# Changing a minibinder against RuvC, side chain by side chain

The target is the bacterial crossover junction endodeoxyribonuclease RuvC.

Target sequence: MGVDPGSQITGVGVVDVNEKRQLEVCYYGCIKTKRKEVLPKRLKQIYDGLIGIMQKFQPDYVALEDMFYSDNVKTAIVMGQARGVALLAPVMMGITPAEYSPREVKLSVVGNGNASKDQVQFMIKNILNLQKEDIPMDASDALAVAICHFHRLTDVTKIK

Starting minibinder sequence: QDPLFNEFFNYLKPVLEAMEAEEEASGARRRRRRRRRRFTEEQLQLMREYYDKAEEEGDEGMQRFILYVILYL

Folding the sequences together gives this model.
Amino acid sequence: MGVDPGSQITGVGVVDVNEKRQLEVCYYGCIKTKRKEVLPKRLKQIYDGLIGIMQKFQPDYVALEDMFYSDNVKTAIVMGQARGVALLAPVMMGITPAEYSPREVKLSVVGNGNASKDQVQFMIKNILNLQKEDIPMDASDALAVAICHFHRLTDVTKIK
Amino acid sequence: QDPLFNEFFNYLKPVLEAMEAEEEASGARRRRRRRRRRFTEEQLQLMREYYDKAEEEGDEGMQRFILYVILYL
Repeated sequence: MGVDPGSQITGVGVVDVNEKRQLEVCYYGCIKTKRKEVLPKRLKQIYDGLIGIMQKFQPDYVALEDMFYSDNVKTAIVMGQARGVALLAPVMMGITPAEYSPREVKLSVVGNGNASKDQVQFMIKNILNLQKEDIPMDASDALAVAICHFHRLTDVTKIK
Repeated sequence: QDPLFNEFFNYLKPVLEAMEAEEEASGARRRRRRRRRRFTEEQLQLMREYYDKAEEEGDEGMQRFILYVILYL
């Protein structure tokens, strides 16, 4: 399961490996919180949403994208709190999450750490056979994190 | 670095789109039975040329990506 943490929108993508060692999508979506709700309730919504998805799909692995930088200190603090909740949820399910930088995710999916989001989304759709799907960008980013973790576990790039 | 990668990606994108369109047109009853994408000899040769250019630039990320496209995509 890949997670793109956000205080308003948290992206989630669940992928599995079939009998032929091909990636298949099991779930993608977003956990949305209301900006007008108090922060503790918004954090609970993120937590409960992640727990619900993990209970349904029972992933063996969880991966998160590393800290998002913001020019606004207050926004950065709130993003850190949302990320903290996203880290806690898999631990409560007995899973230690992996963490990847945005550059590491892009390198893993499209071979370039400076790739555009559109290039990344195009490759995710081709890897997962989702070319006809309209995928929210936050869910697409979460699927990218999941693929990145699968590539790191299987070391698919060491084959010459 | 980004110029060579963008050049390869701009080549690759229409190739993958054409393969998807061909599968859709011909394989409606057998879509899920195709296990691998099959690049033509000409396509594989051009991908090898991009691999060699990436090696000359020391772009290991692009090299791994090209191998992934050939072997697993």

All structures here are predicted, and every verdict on binding is computed from them rather than measured.

## 1. F5Y

F5Y is predicted to strengthen binding relative to the starting design. In the binder's first helix, Phe5 rests against target Val110 and Asn112. Tyrosine keeps both contacts and adds a hydrogen bond to the Val110 backbone, a plausible source of the gain, since its hydroxyl supplies a donor without sacrificing the ring. Elsewhere, binder Tyr72 gains a hydrogen bond to the backbone of target Val156. This mutant becomes the reference, the design to build on and compare against.

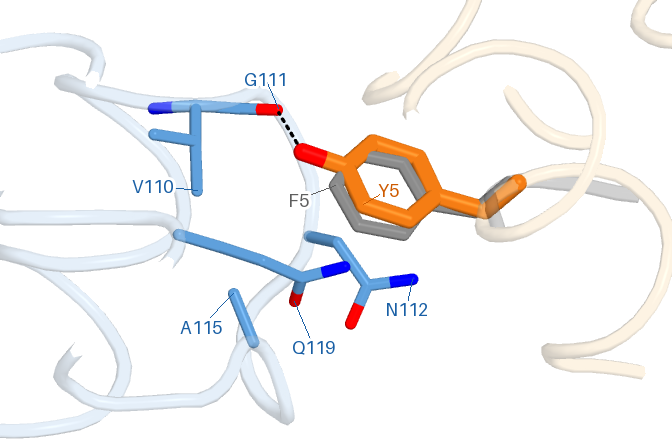
F5Y beside target Val110, Gly111 and Asn112, with the old side chain in gray, the new one in orange and target residues in blue. Dashes in these pictures mark polar contacts in a single prediction; only those that persist from model to model count as bonds in the text.

## 2. Y5F/Y72F

The Y5F/Y72F mutant ranks worse. Both binder rings stay against the target, and Phe5 also reaches target Ala115, but the hydrogen bonds to the backbones of target Val110 and Val156 disappear with the hydroxyls. Those bonds probably matter, though the cost cannot be divided between them. The reference keeps both tyrosines.

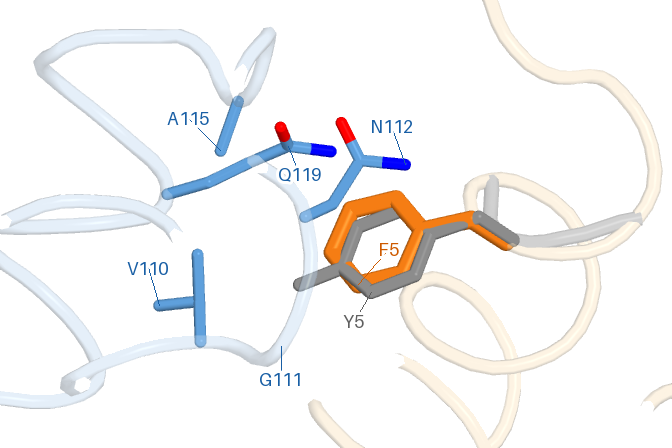
Y5F with target Val110, Asn112 and Ala115.

## 3. L16F

L16F is predicted to weaken binding. Binder Leu16, in the first helix, lies against target Phe122 and Asn126, and phenylalanine extends to Met123 as well. The binder's far end adjusts too: Tyr68 gains a hydrogen bond to target His151, while Tyr72 loses its bond to target Val156. The bulkier ring may alter how the helices sit, offsetting its added contact. Leucine stays.

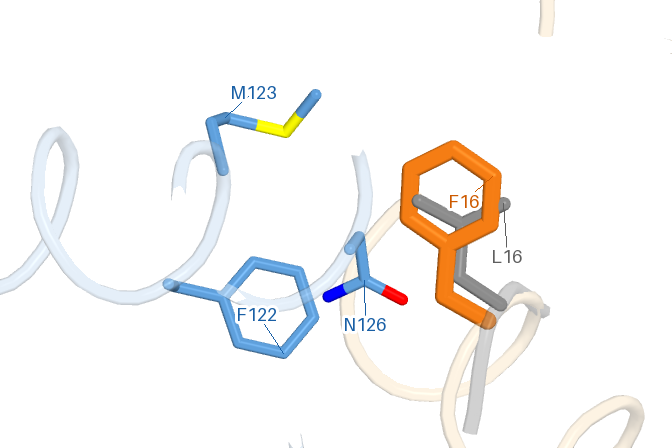
L16F beside target Phe122, Met123 and Asn126.

## 4. E23A

With E23A, the ranking is essentially unchanged. Binder position 23 belongs to the first helix, but neither glutamate nor alanine makes a lasting contact with RuvC, which may be why removing the charge matters so little. The change is not kept.

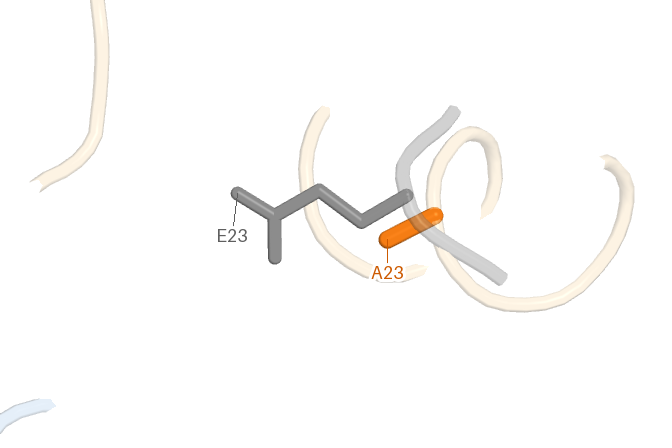
E23A, with no target residue near enough to be drawn.

## 5. E41P/V69I

E41P/V69I ranks better and becomes the reference. Neither binder position 41, in the second helix, nor 69, in the third, engages the target steadily before or after. Elsewhere, binder Leu16 reaches target Met123 and binder Arg36 hydrogen-bonds to the backbone of target Lys20, while the bond from binder Tyr72 to target Val156 is lost. An indirect effect on the binder's shape is possible, but neither change can be credited alone.

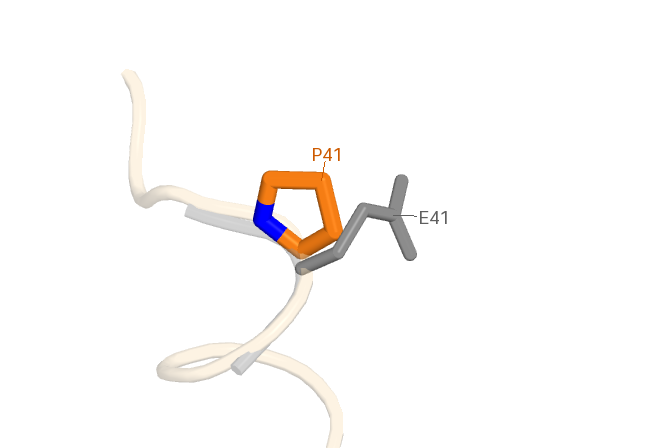
E41P, with no target residue close enough to appear.

## 6. R33P

R33P is predicted to weaken binding greatly. Arg33, in a binder loop, only grazes target Glu24, yet with proline there the binder can no longer be placed on RuvC with confidence. So faint an original contact does not explain the result. The reference stands.

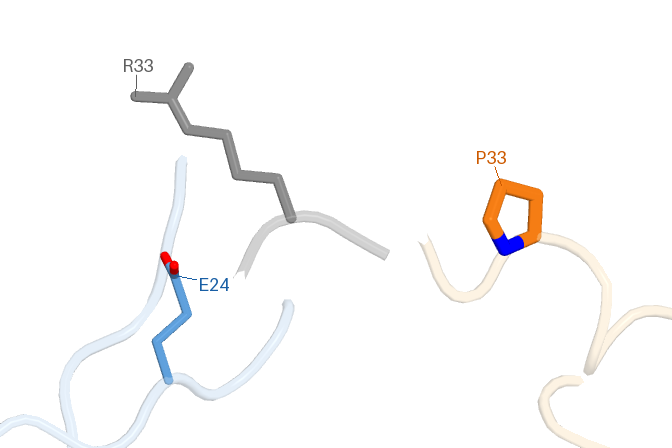
R33P near target Glu24, with the mutant laid onto the earlier design's pose.

## 7. E20D/R33P/E57R

Together, E20D/R33P/E57R are predicted to strengthen binding. In the binder's first helix, Glu20 leans on target Gln131, and the shorter aspartate keeps that contact while adding a hydrogen bond. Binder Pro33 and Arg57, the latter in the second helix, have no steady target partners. Binder Phe65 gains contact with target Val109, and binder Leu16 leaves target Met123.

The new hydrogen bond is an appealing explanation, but its effect is not isolated. Notice that R33P, so costly alone, is accommodated in this company. All three changes enter the reference.

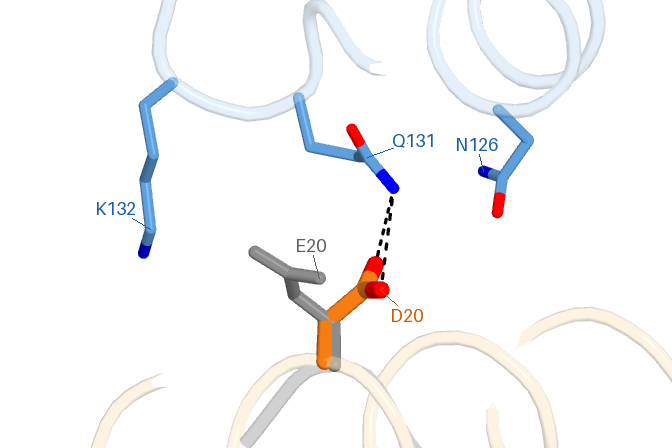
E20D with target Asn126, Gln131 and Lys132.

## 8. L16F/E17P/R35P

L16F/E17P/R35P ranks far worse and is dropped. Binder Phe16 again reaches target Met123, but Pro17 gives up the contact that glutamate makes with target Phe122. Binder loop position 35 skims target Gln22 with either side chain. Proline lacks the backbone hydrogen that a helix needs, so Pro17 may distort the first helix, although the other changes could share the blame.

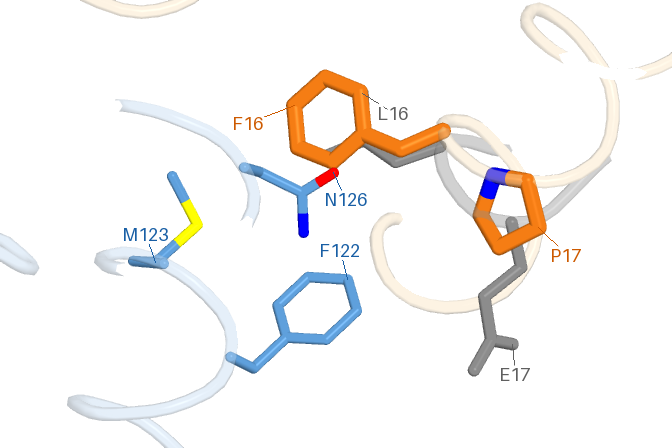
L16F and E17P beside target Phe122, Met123 and Asn126.

## 9. Y5Q

Y5Q is predicted to weaken binding sharply. Glutamine leaves target Val110, lies against Gly111 and Asn112, and hydrogen-bonds to the Gly113 backbone. The pose shifts, and binder Asp2, Asn6 and Met62 lose their hydrogen bonds to target Asn112, Gln119 and Gly111, respectively. A flexible polar side chain apparently cannot replace a ring that seats against Val110. Binder Tyr5 stays.

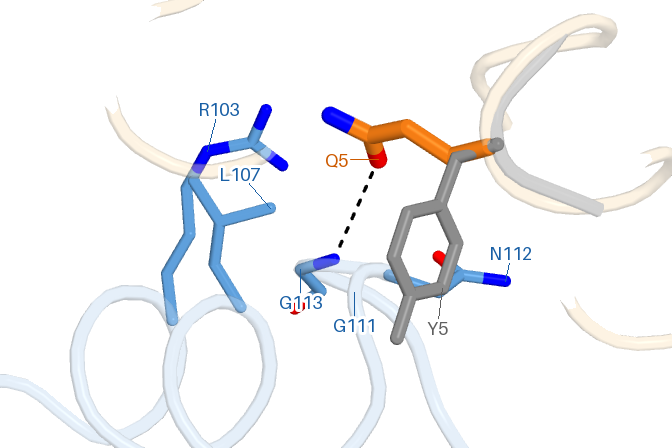
Y5Q near target Gly111, Asn112 and Gly113, with the old binder laid onto the new pose.

## 10. L16F/R29G/G61N

The L16F/R29G/G61N mutant ranks worse than the reference. Binder Phe16 adds target Met123, while binder Glu17 loses target Phe122. In the binder loop, Gly29 gives up a faint contact with target Lys132. Asn61, in the binder's third helix, settles against target Leu107, but its neighbor Met62 loses the backbone-to-backbone hydrogen bond with target Gly111. The losses may outweigh the new contacts, and nothing is carried forward.

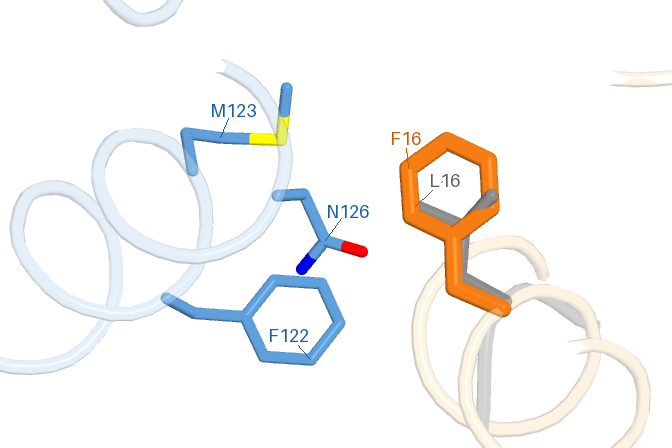
L16F with target Phe122, Met123 and Asn126.

## 11. L16F/R35P

Weaker binding is predicted for L16F/R35P. The ring at binder position 16 again adds target Met123, and Pro35 loses a marginal contact with target Gln22. Binder Tyr68 and Tyr72 now touch target Val156, but Tyr72 no longer hydrogen-bonds to target Lys158, and binder Glu17 and Phe65 part from target Phe122 and Val109. The result resembles that of L16F alone, and the reference holds.

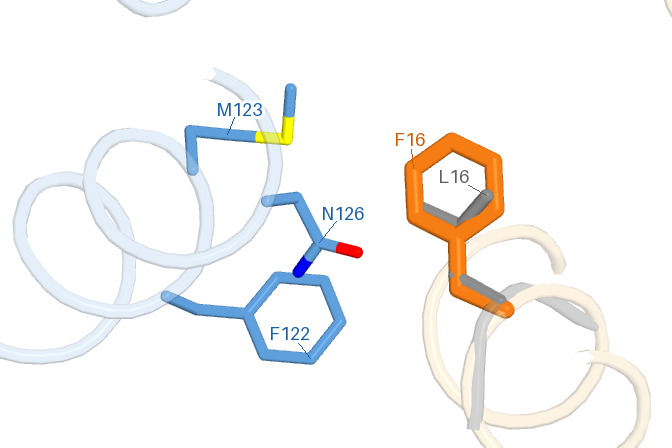
Target Phe122, Met123 and Asn126 around the L16F change.

## 12. D20N/R34Y/G61Q

D20N/R34Y/G61Q ranks much worse. Binder Asn20 keeps the hydrogen bond to target Gln131 and adds one to Asn126. In the binder loop, Arg34 bonds to the backbone of target Ile127 and lies along Asn129, whereas Tyr34 bonds through its own backbone to target Gln22. Binder Gln61 presses against target Leu107 and Gly111.

Meanwhile, binder Arg36, Met62 and Tyr72 all lose hydrogen bonds to the target. Displacement of the loop or crowding near target Gly111 could be responsible. The mutant is set aside.

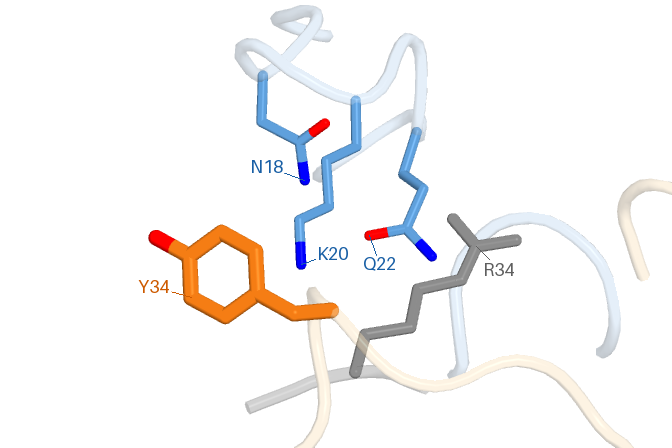
R34Y near target Asn18, Lys20 and Gln22, with the old binder laid onto the new pose.

## 13. L16F/F39Y

L16F/F39Y is predicted to weaken binding and is not kept. Binder loop position 39 has no stable target contact with either ring. Binder Phe16 picks up target Met123, while binder Phe65 loses target Val109 and binder Tyr72 loses its hydrogen bond to target Lys158. L16F is the likelier cause, given its behavior alone.

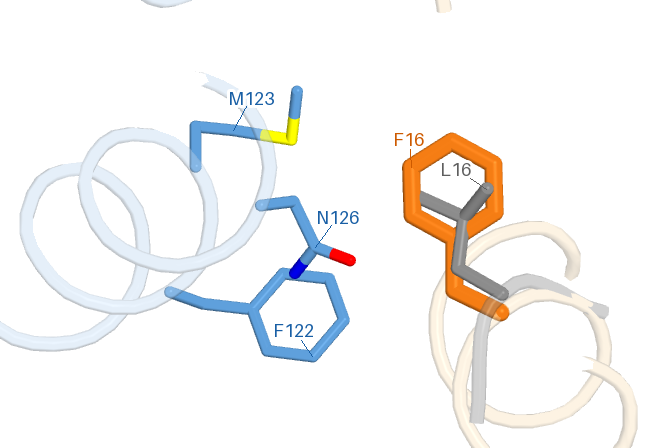
L16F next to target Phe122, Met123 and Asn126.

## 14. P14A/L16F/R35P

P14A/L16F/R35P ranks about level with the reference, which stays in place. Binder Ala14 and Pro35 make no steady target contact, and Phe16 adds target Met123 as before. Binder Asp2 and Arg36 lose their hydrogen bonds to the target.

Only P14A separates this mutant from mutant 11, so it appears to offset that pair's cost. The contacts do not show why, but replacing a proline may let the first helix accommodate the larger ring.

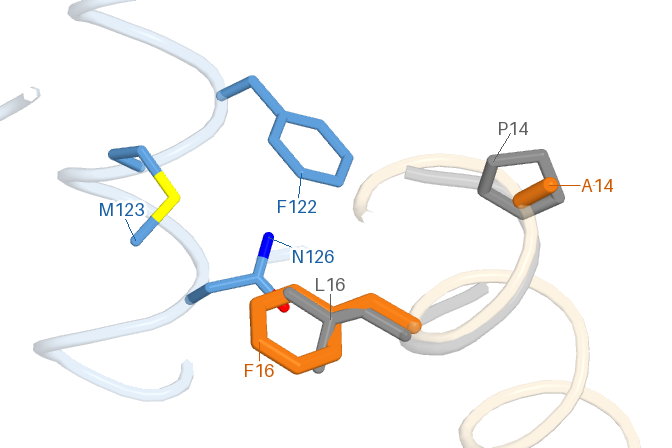
L16F and P14A with target Phe122, Met123 and Asn126.

## 15. K13I/F65N

For K13I/F65N, binding is predicted to weaken severely. In the reference, binder Lys13 lies against target Phe122, and binder Phe65 covers target Val109, Val110, Gly111 and Met123. The mutant has no reliable placement, so its contacts cannot be read. A small polar asparagine would suit that largely nonpolar patch poorly, though the change at position 13 may contribute too. Neither is kept.

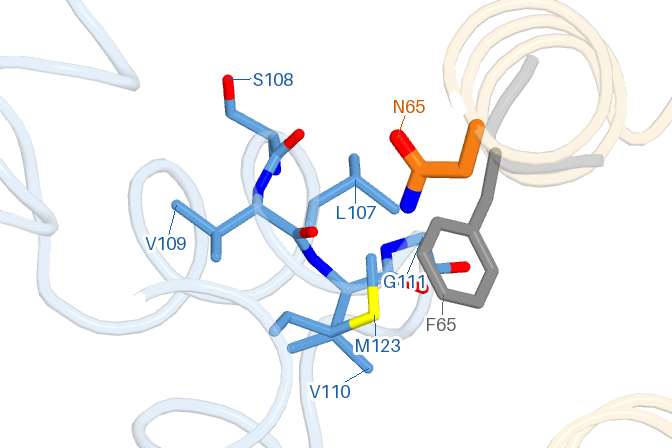
F65N with target Val109, Val110, Gly111 and Met123.

## 16. R34K/L73P

R34K/L73P ranks far worse. Binder Lys34 stays against target Asn129 but trades arginine's hydrogen bond to the Ile127 backbone for bonds with target Gln22 and Asn126. At the binder's terminus, Leu73 rests on target Ile127, whereas proline only brushes Gln22. Binder Tyr68 also leaves Ile127. Uncovering this hydrophobic target residue is a plausible cost, and the reference is retained.

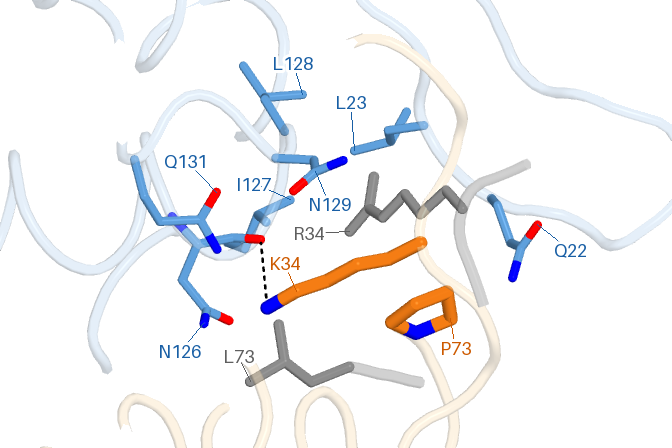
R34K and L73P near target Gln22, Asn126, Ile127 and Asn129.

## 17. E24N/D59E/R64K

Much weaker binding is predicted for E24N/D59E/R64K. Binder Glu24, in the first helix, forms a salt bridge with target Lys132 that neutral asparagine cannot preserve. Binder Glu59 loses a slight loop contact with target Gly111, and Lys64, in the third helix, meets target Thr157. Hydrogen bonds from binder Asp2 and Tyr72 also disappear. The lost charge pair is a reasonable suspect, though it is not tested alone. The changes are discarded.

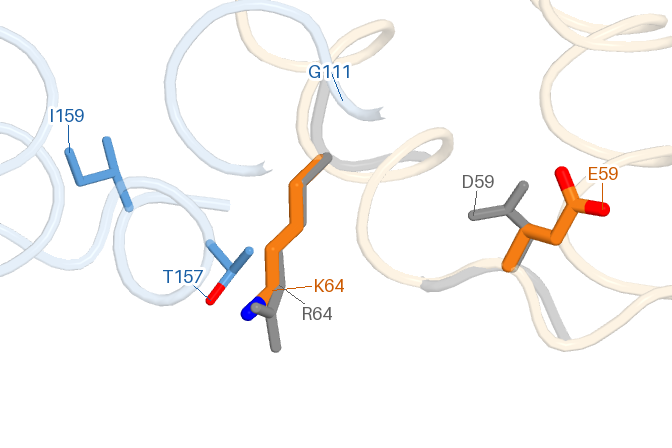
R64K and D59E with target Gly111, Thr157 and Ile159.

## 18. Y5W/R29G

Y5W/R29G leaves predicted binding about the same. Like tyrosine, binder Trp5 offers both a ring and a donor, keeping the hydrogen bond to the backbone of target Val110 while spreading to Ala115 and Gln119. Binder Gly29 loses a light touch on target Lys132, and binder Asp2, Asn6 and Met62 lose their hydrogen bonds to the target. Gains and losses may cancel, and the reference is unchanged.

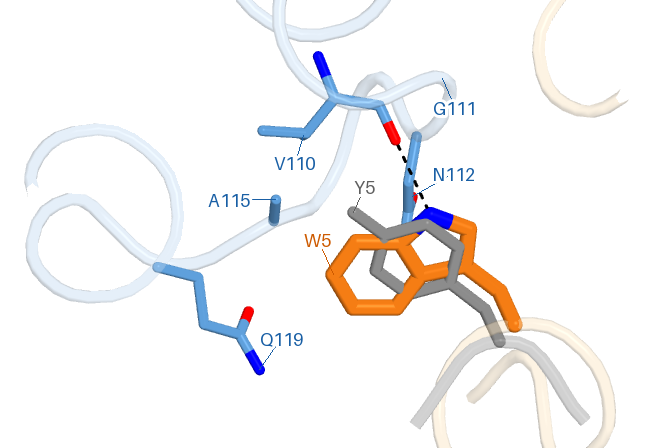
Y5W beside target Val110, Asn112, Ala115 and Gln119.

## What RuvC wants from a binder

The best design overall is mutant 7, which carries F5Y/E20D/R33P/E41P/E57R/V69I. It ranks far better than the starting design, and its interface is predicted with confidence.

Final sequence: QDPLYNEFFNYLKPVLEAMDAEEEASGARRRRPRRRRRFTPEQLQLMREYYDKAEERGDEGMQRFILYIILYL

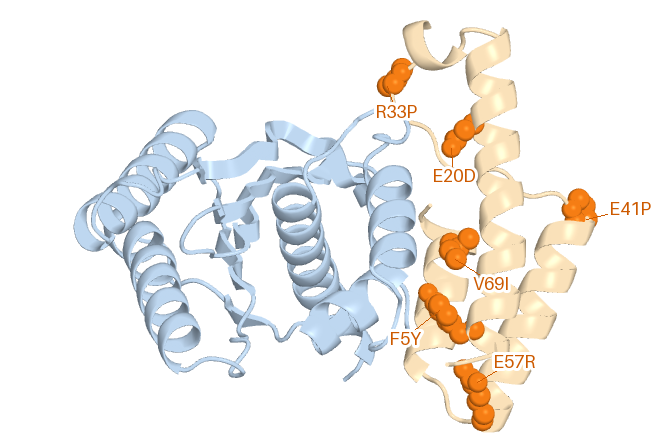
The whole final complex, with the target in pale blue, the binder in pale orange and side chains that differ from the start as orange spheres.

The predictions favor an aromatic side chain with a hydrogen-bond donor at binder position 5, facing target Val110. Tyrosine serves well, and tryptophan appears comparable. Along the same helix, binder Phe9, Lys13, Leu16 and Glu17 surround target Phe122, with leucine preferred over phenylalanine at 16. Acidic residues follow in the best design: binder Asp20 hydrogen-bonds to target Gln131, and binder Glu24 pairs with target Lys132.

Toward the binder's other end, the favored design uses large hydrophobic side chains, with Phe65 over target Val109, Val110 and Met123, and Tyr68 and Leu73 on target Ile127. Hydrogen bonds link binder Arg34 to the backbone of that isoleucine and binder Tyr72 to target Lys158. Support for these positions, as for 20 and 24, comes from combined changes and is less certain.

The predictions disfavor glutamine at binder position 5, along with combinations that put proline at 17 or 73, make 65 polar, enlarge Gly61 or neutralize Glu24. Added contacts alone do not ensure a better rank, and as R33P shows, a change has to be judged in the sequence that carries it.